# Review of a minibinder for a Segatella copri nucleotidyltransferase family protein

The target is a nucleotidyltransferase family protein from Segatella copri.

Target sequence: MLKQQKIFFDFLRFCIGSAKEIPGSLKEVDWKELYAIAKKQCLVGVLSDGIKKLPAEHVRIKKELLQ

Starting binder sequence: SSAARISRRTAILPIIGLLRFLRAAPDEDHRDVYAEAVEVQERRFRRAGLISPSVARLLERARERAYREAESGRPDPELDALIEELERLARAAQ

The two are predicted to dock like this:
């Protein structure tokens, strides 16, 4: 829980443009947990926009989240 | 499920949620990130025509007060009133 919340916060900084680089901690992300956190915080739209900025290697993760 | 199209109600409610997280921010780093998230969402929705200039001004005032409240630790009853106003506008925008 706390680890994924920290990863969420780092990724949120990328999503809103405060961080220019994709956080290294994202490699340890649980995308289902991240989505749940975003939903509780009303940030699903911001998260979705940020995911669209990710390189192609993250495309499979986007499809998994749509299931 | 496919994402629902953003509406005026849908645009205001997420930003109200961000204001609650800004109010509860535990430190400066969280305050700065959530304040930026409010600005980013407000700008997105204003550019999309989903919130009016008057709603945008209310959101800006609410963001500034929420930041100060979180920084000082002192409750701000006028912020509560601004959030109630924004909630009423969200219902009326359906």
């Amino acid at each position: 829980m706390l680890k994924q919340q920290k990863i969420f916060f780092d990724f949120l900084r990328f999503c809103i443009g405060s961080a220019k680089e994709i956080p290294g901690s994202l490699k340890e992300v649980d995308w289902k947990e991240l989505y749940a956190i975003a939903k509780k915080q009303c940030l699903v739209g911001v998260l979705s926009d940020g995911i669209k900025k990710l390189p192609a290697e993250h495309v499979r993760i986007k499809k998994e989240l749509l299931q | 499920s496919s994402a629902a199209r953003i509406s005026r109600r849908t645009a205001i409610l997420p930003i109200i949620g961000l204001l609650r997280f800004l109010r509860a921010a535990p430190d400066e780093d969280h305050r700065d990130v959530y304040a930026e998230a409010v600005e980013v969402q407000e700008r997105r929705f204003r550019r999309a025509g989903l919130i009016s200039p008057s709603v945008a001004r209310l959101l800006e005032r609410a963001r500034e007060r929420a930041y100060r409240e979180a920084e000082s630790g002192r409750p701000d009853p006028e912020l509560d009133a601004l959030i109630e106003e924004l909630e009423r506008l969200a219902r009326a925008a359906q």

All structures and binding outcomes here are computational predictions, and none comes from an assay.

## 1. H30W

The predicted grip of the H30W variant on the target loosens. In the starting design, which remains the parent, His30 on binder helix 2 rests against target Phe9. With tryptophan there, the binder has no reliable placement, perhaps because the larger ring does not fit.

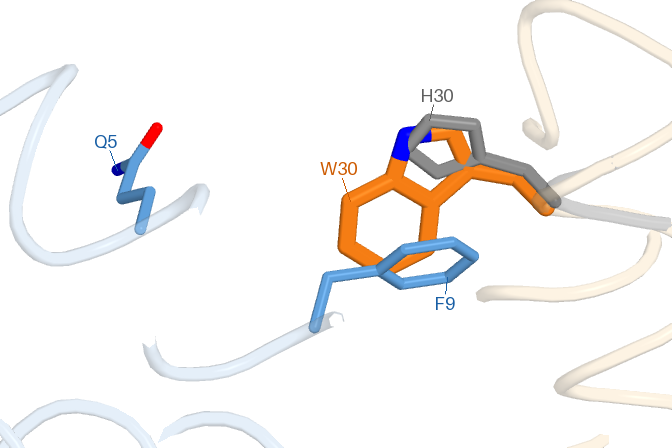
H30W is overlaid on the parent's pose, with the old side chain in gray, the new one in orange, and target Gln5 and Phe9 in blue. Only one of the repeated predictions is pictured each time, with dashes for its possible hydrogen bonds; the text follows the consensus of the predictions, so the two can differ.

## 2. Q41L

The Q41L variant is assessed next, and its predicted binding is weaker than the parent's. Binder Gln41, on helix 2, lies against target Val46. Leucine might seem a natural partner for valine, yet the variant has no dependable bound arrangement and is dropped. The glutamine's polar amide may matter here.

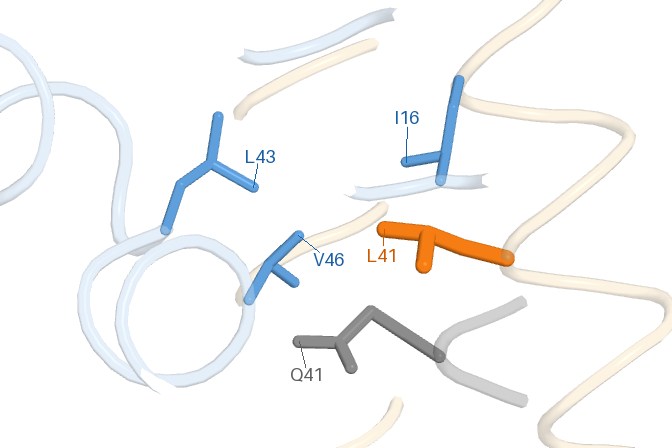
Binder mutation Q41L is shown with target Ile16, Leu43 and Val46.

## 3. H30S

Under H30S, modelled binding is impaired. Serine lacks the ring that binder His30 lays against target Phe9, and the complex becomes uncertain. Since both a larger and a smaller residue fare worse, histidine's particular shape may suit this spot, and it stays.

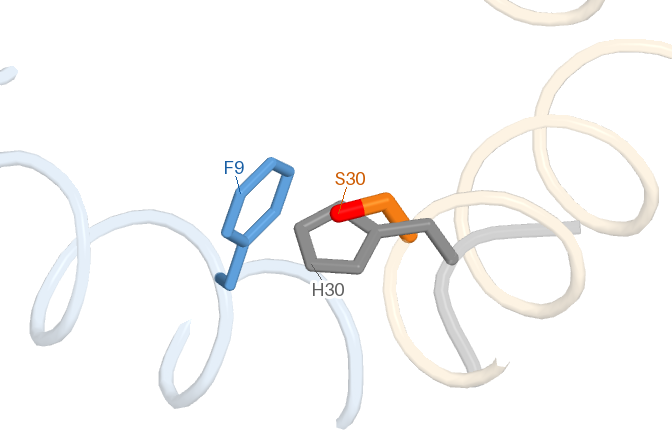
H30S is shown beside target Phe9.

## 4. P14E

When P14E is introduced into the parent, predicted binding improves greatly. Pro14 on binder helix 1 only grazes target Cys42, whereas glutamate settles against it. Elsewhere, binder Asp29 gains contact with target Phe9 and binder Tyr34 with target Gln41, while binder Glu36 loses its hydrogen bond to target Ser18.

Glutamate forms no salt bridge here, so the benefit may come from its longer reach or from removing a proline, which interrupts a helix's backbone hydrogen bonds. This variant becomes the parent.

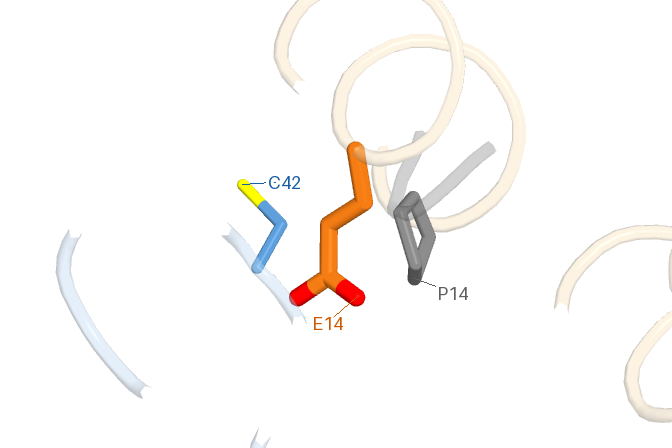
P14E is shown beside target Cys42.

## 5. V33F and Y34F

Set against the parent, V33F with Y34F is predicted to bind far worse. On helix 2, binder Val33 nestles among target Phe9, Leu12, Arg13 and Ile16. Binder Tyr34 contacts target Phe9, Leu12 and Gln41, hydrogen bonding to the last.

The variant cannot be placed with confidence. Crowding at position 33 and loss of the tyrosine hydroxyl are both plausible causes, but their effects cannot be separated. Neither mutation is kept.

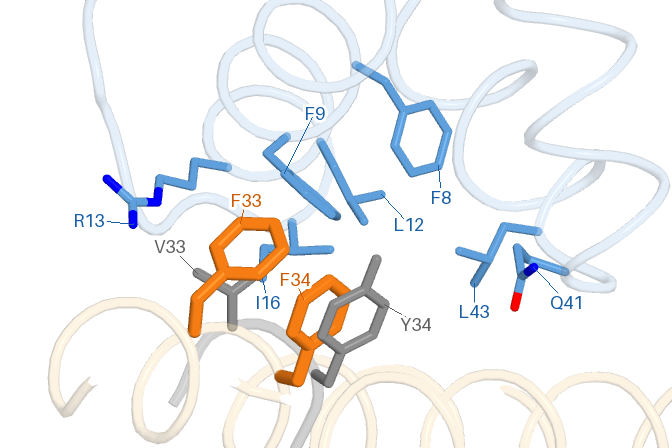
V33F and Y34F are shown with target residues including Phe9, Leu12, Arg13, Ile16 and Gln41.

## 6. V33D

The V33D variant's computed hold on the target loosens sharply. Binder Val33 sits in a largely nonpolar patch formed by target Phe9, Leu12 and Ile16, alongside Arg13. Aspartate could in principle pair with that arginine, but no convincing complex emerges. Burying a charge there probably costs too much, and valine stays.

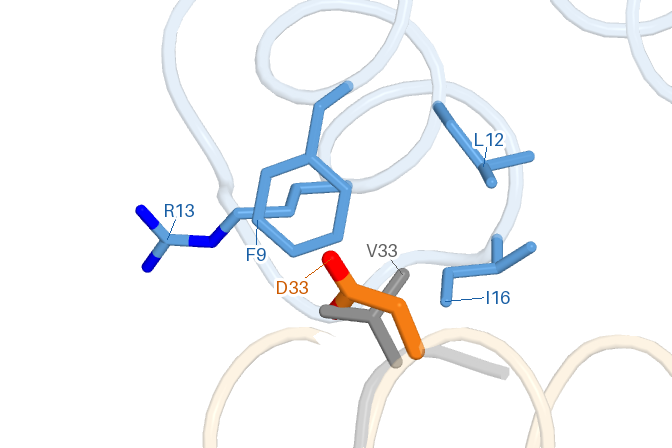
V33D is overlaid on the parent's pose, with target Phe9, Leu12, Arg13 and Ile16.

## 7. H30E

For the H30E variant, expected binding is much weaker than the parent's. The contact between binder His30 and target Phe9 gives way to an unresolved binding mode. A carboxylate is a poor partner for an aromatic face, and the result again suggests that a compact ring suits this position. Histidine is retained.

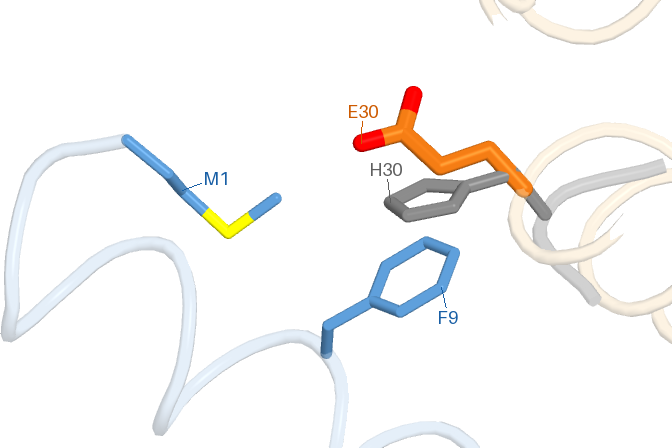
H30E is shown with target Met1 and Phe9.

## 8. Q41N

With Q41N, predicted binding is impaired. In the current parent, binder Gln41 hydrogen bonds to the backbone of target Cys42, while asparagine leans on target Val46 instead. Asparagine keeps the amide but is one carbon shorter. Taken with Q41L, this suggests that both reach and polarity matter, and glutamine stays.

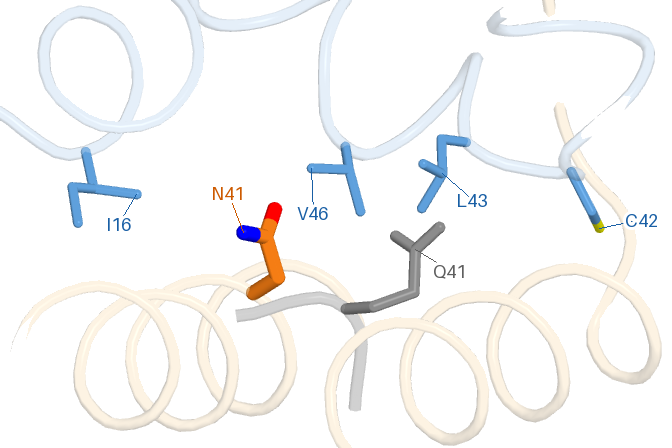
Binder mutation Q41N is shown with target Ile16, Cys42, Leu43 and Val46.

## 9. A37L

When A37L enters the parent, modelled binding declines steeply. Ala37 on binder helix 2 makes only glancing contact with target Ile16 and Leu43, which could look like room for a larger hydrophobic group. Leucine, however, leaves the binder without a well-defined position and is discarded. Alanine's small size probably lets the helix approach closely.

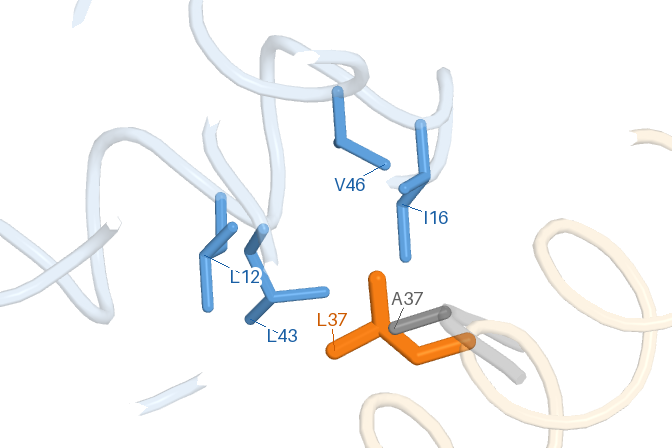
A37L is shown with target Leu12, Ile16, Leu43 and Val46.

## 10. D29L and V33P

Compared with the parent, D29L with V33P comes out far worse in predicted binding. On helix 2, binder Asp29 touches target Phe9, and binder Val33 fills the patch from target Phe9 to Ile16. The variant yields no trustworthy complex. Proline may distort the helix, and leucine removes a charge near target Arg13, but neither can be blamed alone. Both are dropped.

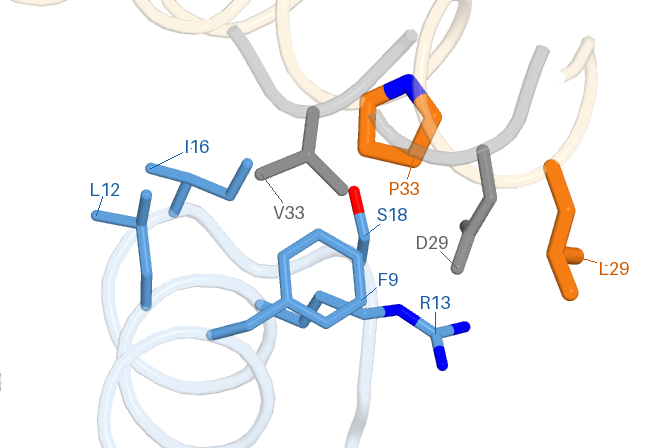
D29L and V33P are shown with target Phe9, Leu12, Arg13, Ile16 and Ser18.

## 11. S2D and I51L

With S2D and I51L together, the predicted grip on the target tightens. Both positions lie in binder loops, and neither has a persistent target contact before or after mutation. The contacts do not explain the gain, and it cannot be assigned to either mutation. Both pass into the new parent.

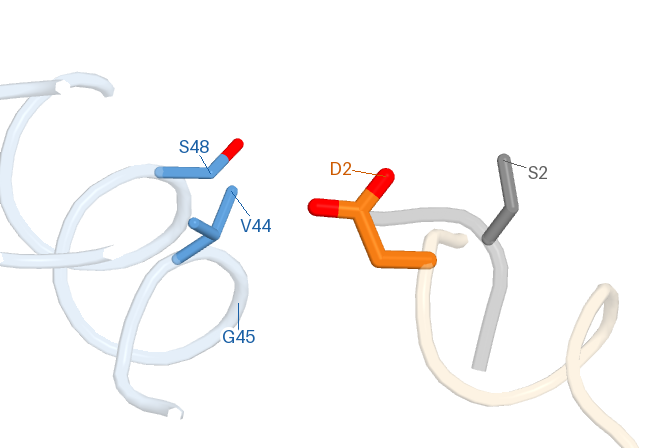
S2D is shown with target Val44, Gly45 and Ser48.

## 12. R44Q

The R44Q variant has far weaker computed binding than the parent. Arg44 on binder helix 2 lies over target Gly45 and forms a salt bridge with target Asp49. The shorter, neutral glutamine merely brushes target Gly45, Val46 and Asp49.

Binder Glu14, Asp29 and Tyr34 also lose contact with target Cys42, Phe9 and Leu12, respectively. The charge pair therefore seems to help seat the whole binder, and arginine is kept.

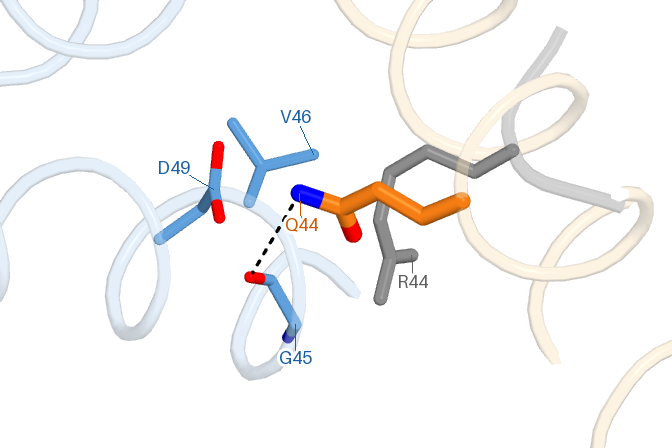
R44Q is shown with target Gly45, Val46 and Asp49.

## 13. D29V

Under D29V, expected binding is severely impaired. In this parent, binder Asp29 both touches target Phe9 and forms a salt bridge with target Arg13. Valine cannot pair with a charge and is a relatively poor helix former, either of which may explain why the binder's placement becomes uncertain. Aspartate stays.

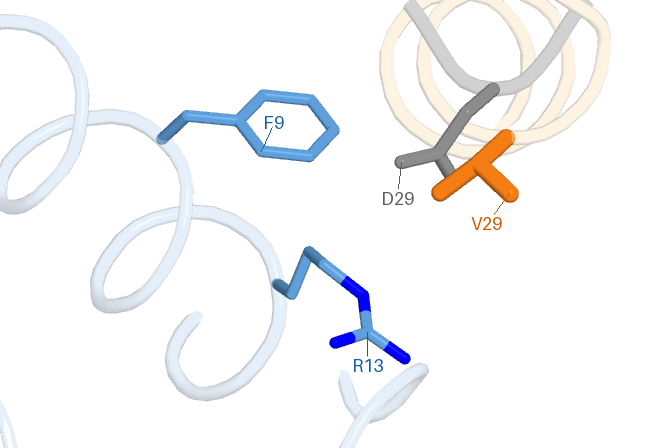
D29V is shown with target Phe9 and Arg13.

## 14. D2F

When D2F is made in the parent, predicted binding falls sharply. Binder Asp2 has no lasting target contact, whereas Phe2 forms a hydrogen bond between its own backbone and that of target Gln67, the last residue of the chain. That bond does not involve the ring, and the contacts leave the decline unexplained. The parent is unchanged.

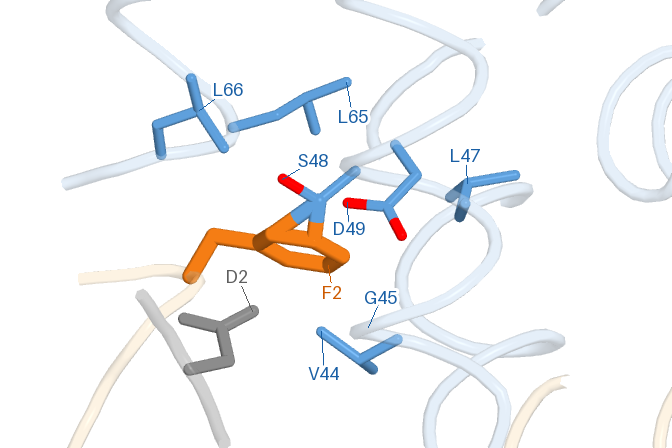
D2F is shown with the parent overlaid on the variant's pose, alongside target residues including Val44, Ser48, Leu65 and Leu66.

## 15. L18T

Relative to the parent, L18T is predicted to bind better. Leu18 on binder helix 1 rests against target Leu43. Threonine keeps that contact and adds a hydrogen bond to the backbone of target Gln41, so its combination of methyl and hydroxyl groups appears to suit the site.

Binder Val40 gains contact with target Val46, binder Gln41 shifts from target Val46 to Leu43, and binder Asp29 loses contact with target Phe9. This variant becomes the parent.

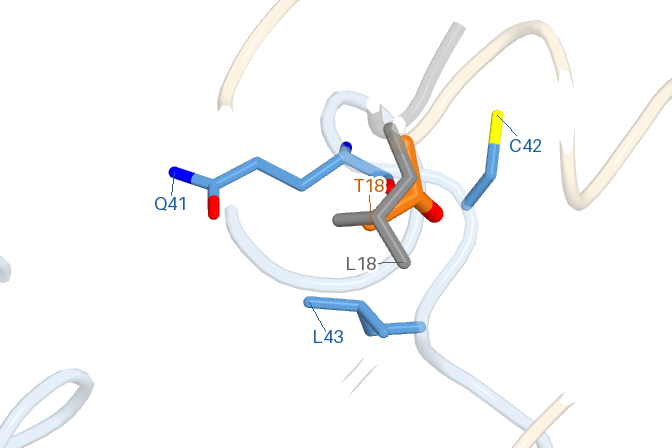
L18T is shown with target Gln41, Cys42 and Leu43.

## 16. F21L

The F21L variant's modelled grip loosens greatly. Phe21 on binder helix 1 spans target Lys40 and Gln41, while leucine reaches only the glutamine. Binder Tyr34 also loses both its packing and its hydrogen bond with target Gln41, and binder Val40 parts from target Val46. The broad ring may help hold these neighbours in place, and it is retained.

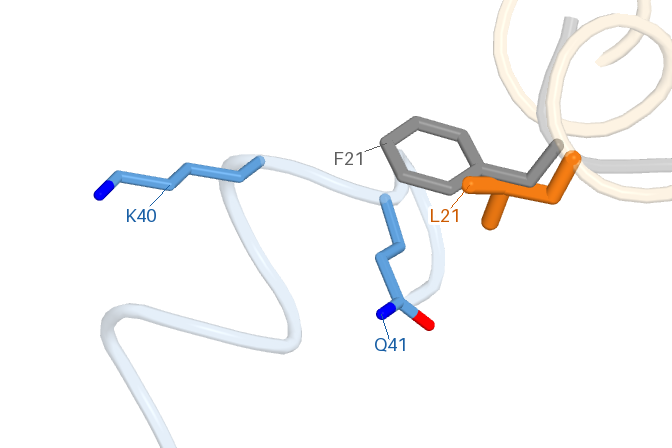
F21L is shown with target Lys40 and Gln41.

## 17. F21S and Y34Q

For the variant carrying F21S and Y34Q, predicted binding is weaker than the parent's. Binder Ser21 touches target Gln41 but not Lys40. Binder Gln34 keeps a hydrogen bond to target Gln41 but gives up the tyrosine's packing against target Phe9, Leu12 and Gln41.

Binder Thr18 gains a hydrogen bond to the backbone of target Cys42, and binder Ala37 and Gln41 gain contact with target Leu43 and Val46, respectively. These additions apparently do not make up for the lost aromatic surface, though each mutation's share is unknown. Neither is carried forward.

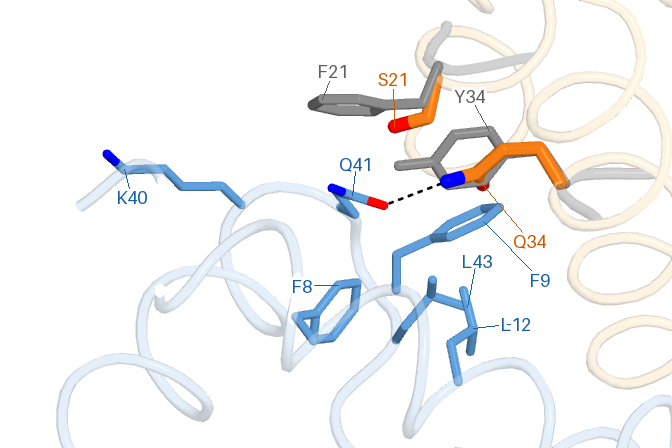
F21S and Y34Q are shown with target residues including Phe9, Leu12, Lys40 and Gln41.

## The resulting design

The best design is variant 15, which carries S2D, P14E, L18T and I51L. It is predicted to bind far better than the starting design, and its interface is modelled with confidence.

Final binder sequence: SDAARISRRTAILEIIGTLRFLRAAPDEDHRDVYAEAVEVQERRFRRAGLLSPSVARLLERARERAYREAESGRPDPELDALIEELERLARAAQ

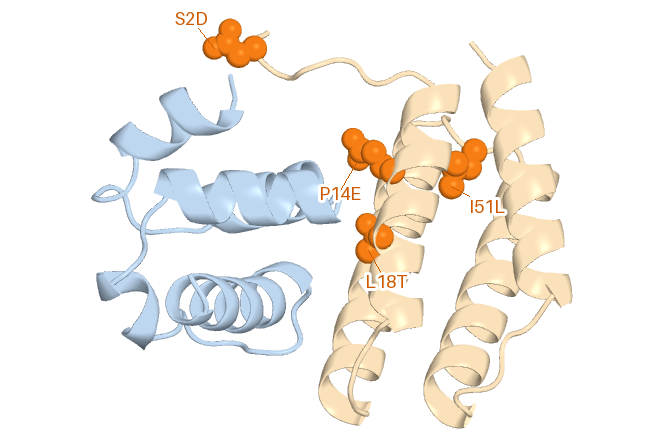
The whole final complex is shown with the target in pale blue, the binder in pale orange, and side chains that differ from the start as orange spheres.

## What this target wants from a binder

On binder helix 2, the predictions favor a closely fitted centre between two salt bridges, binder Asp29 to target Arg13 and binder Arg44 to target Asp49. Small nonpolar residues at binder positions 33, 37 and 40 face the target's hydrophobic surface, and the rings of binder His30 and Tyr34 meet target Phe9. Binder Gln41 supplies an amide that reaches the backbone of target Cys42. Binder Glu36 contacts target Ile16 and Ser18, though it and binder Val40 are untested.

On helix 1, the predictions favor glutamate over proline at 14, a small hydrogen-bonding threonine at 18, and an aromatic ring at 21. Together these engage target Lys40 through Leu43. In the binder's loops, Asp2 and Leu51 are favored as a pair for reasons the contacts do not reveal, and phenylalanine at 2 is disfavored.

The predictions argue against neutralizing either salt bridge, adding bulk at binder position 30 or 37, or placing a negative charge at 30 or 33. They also disfavor trading the ring at 21 or 30 for a smaller group, and shortening binder Gln41 or making it nonpolar.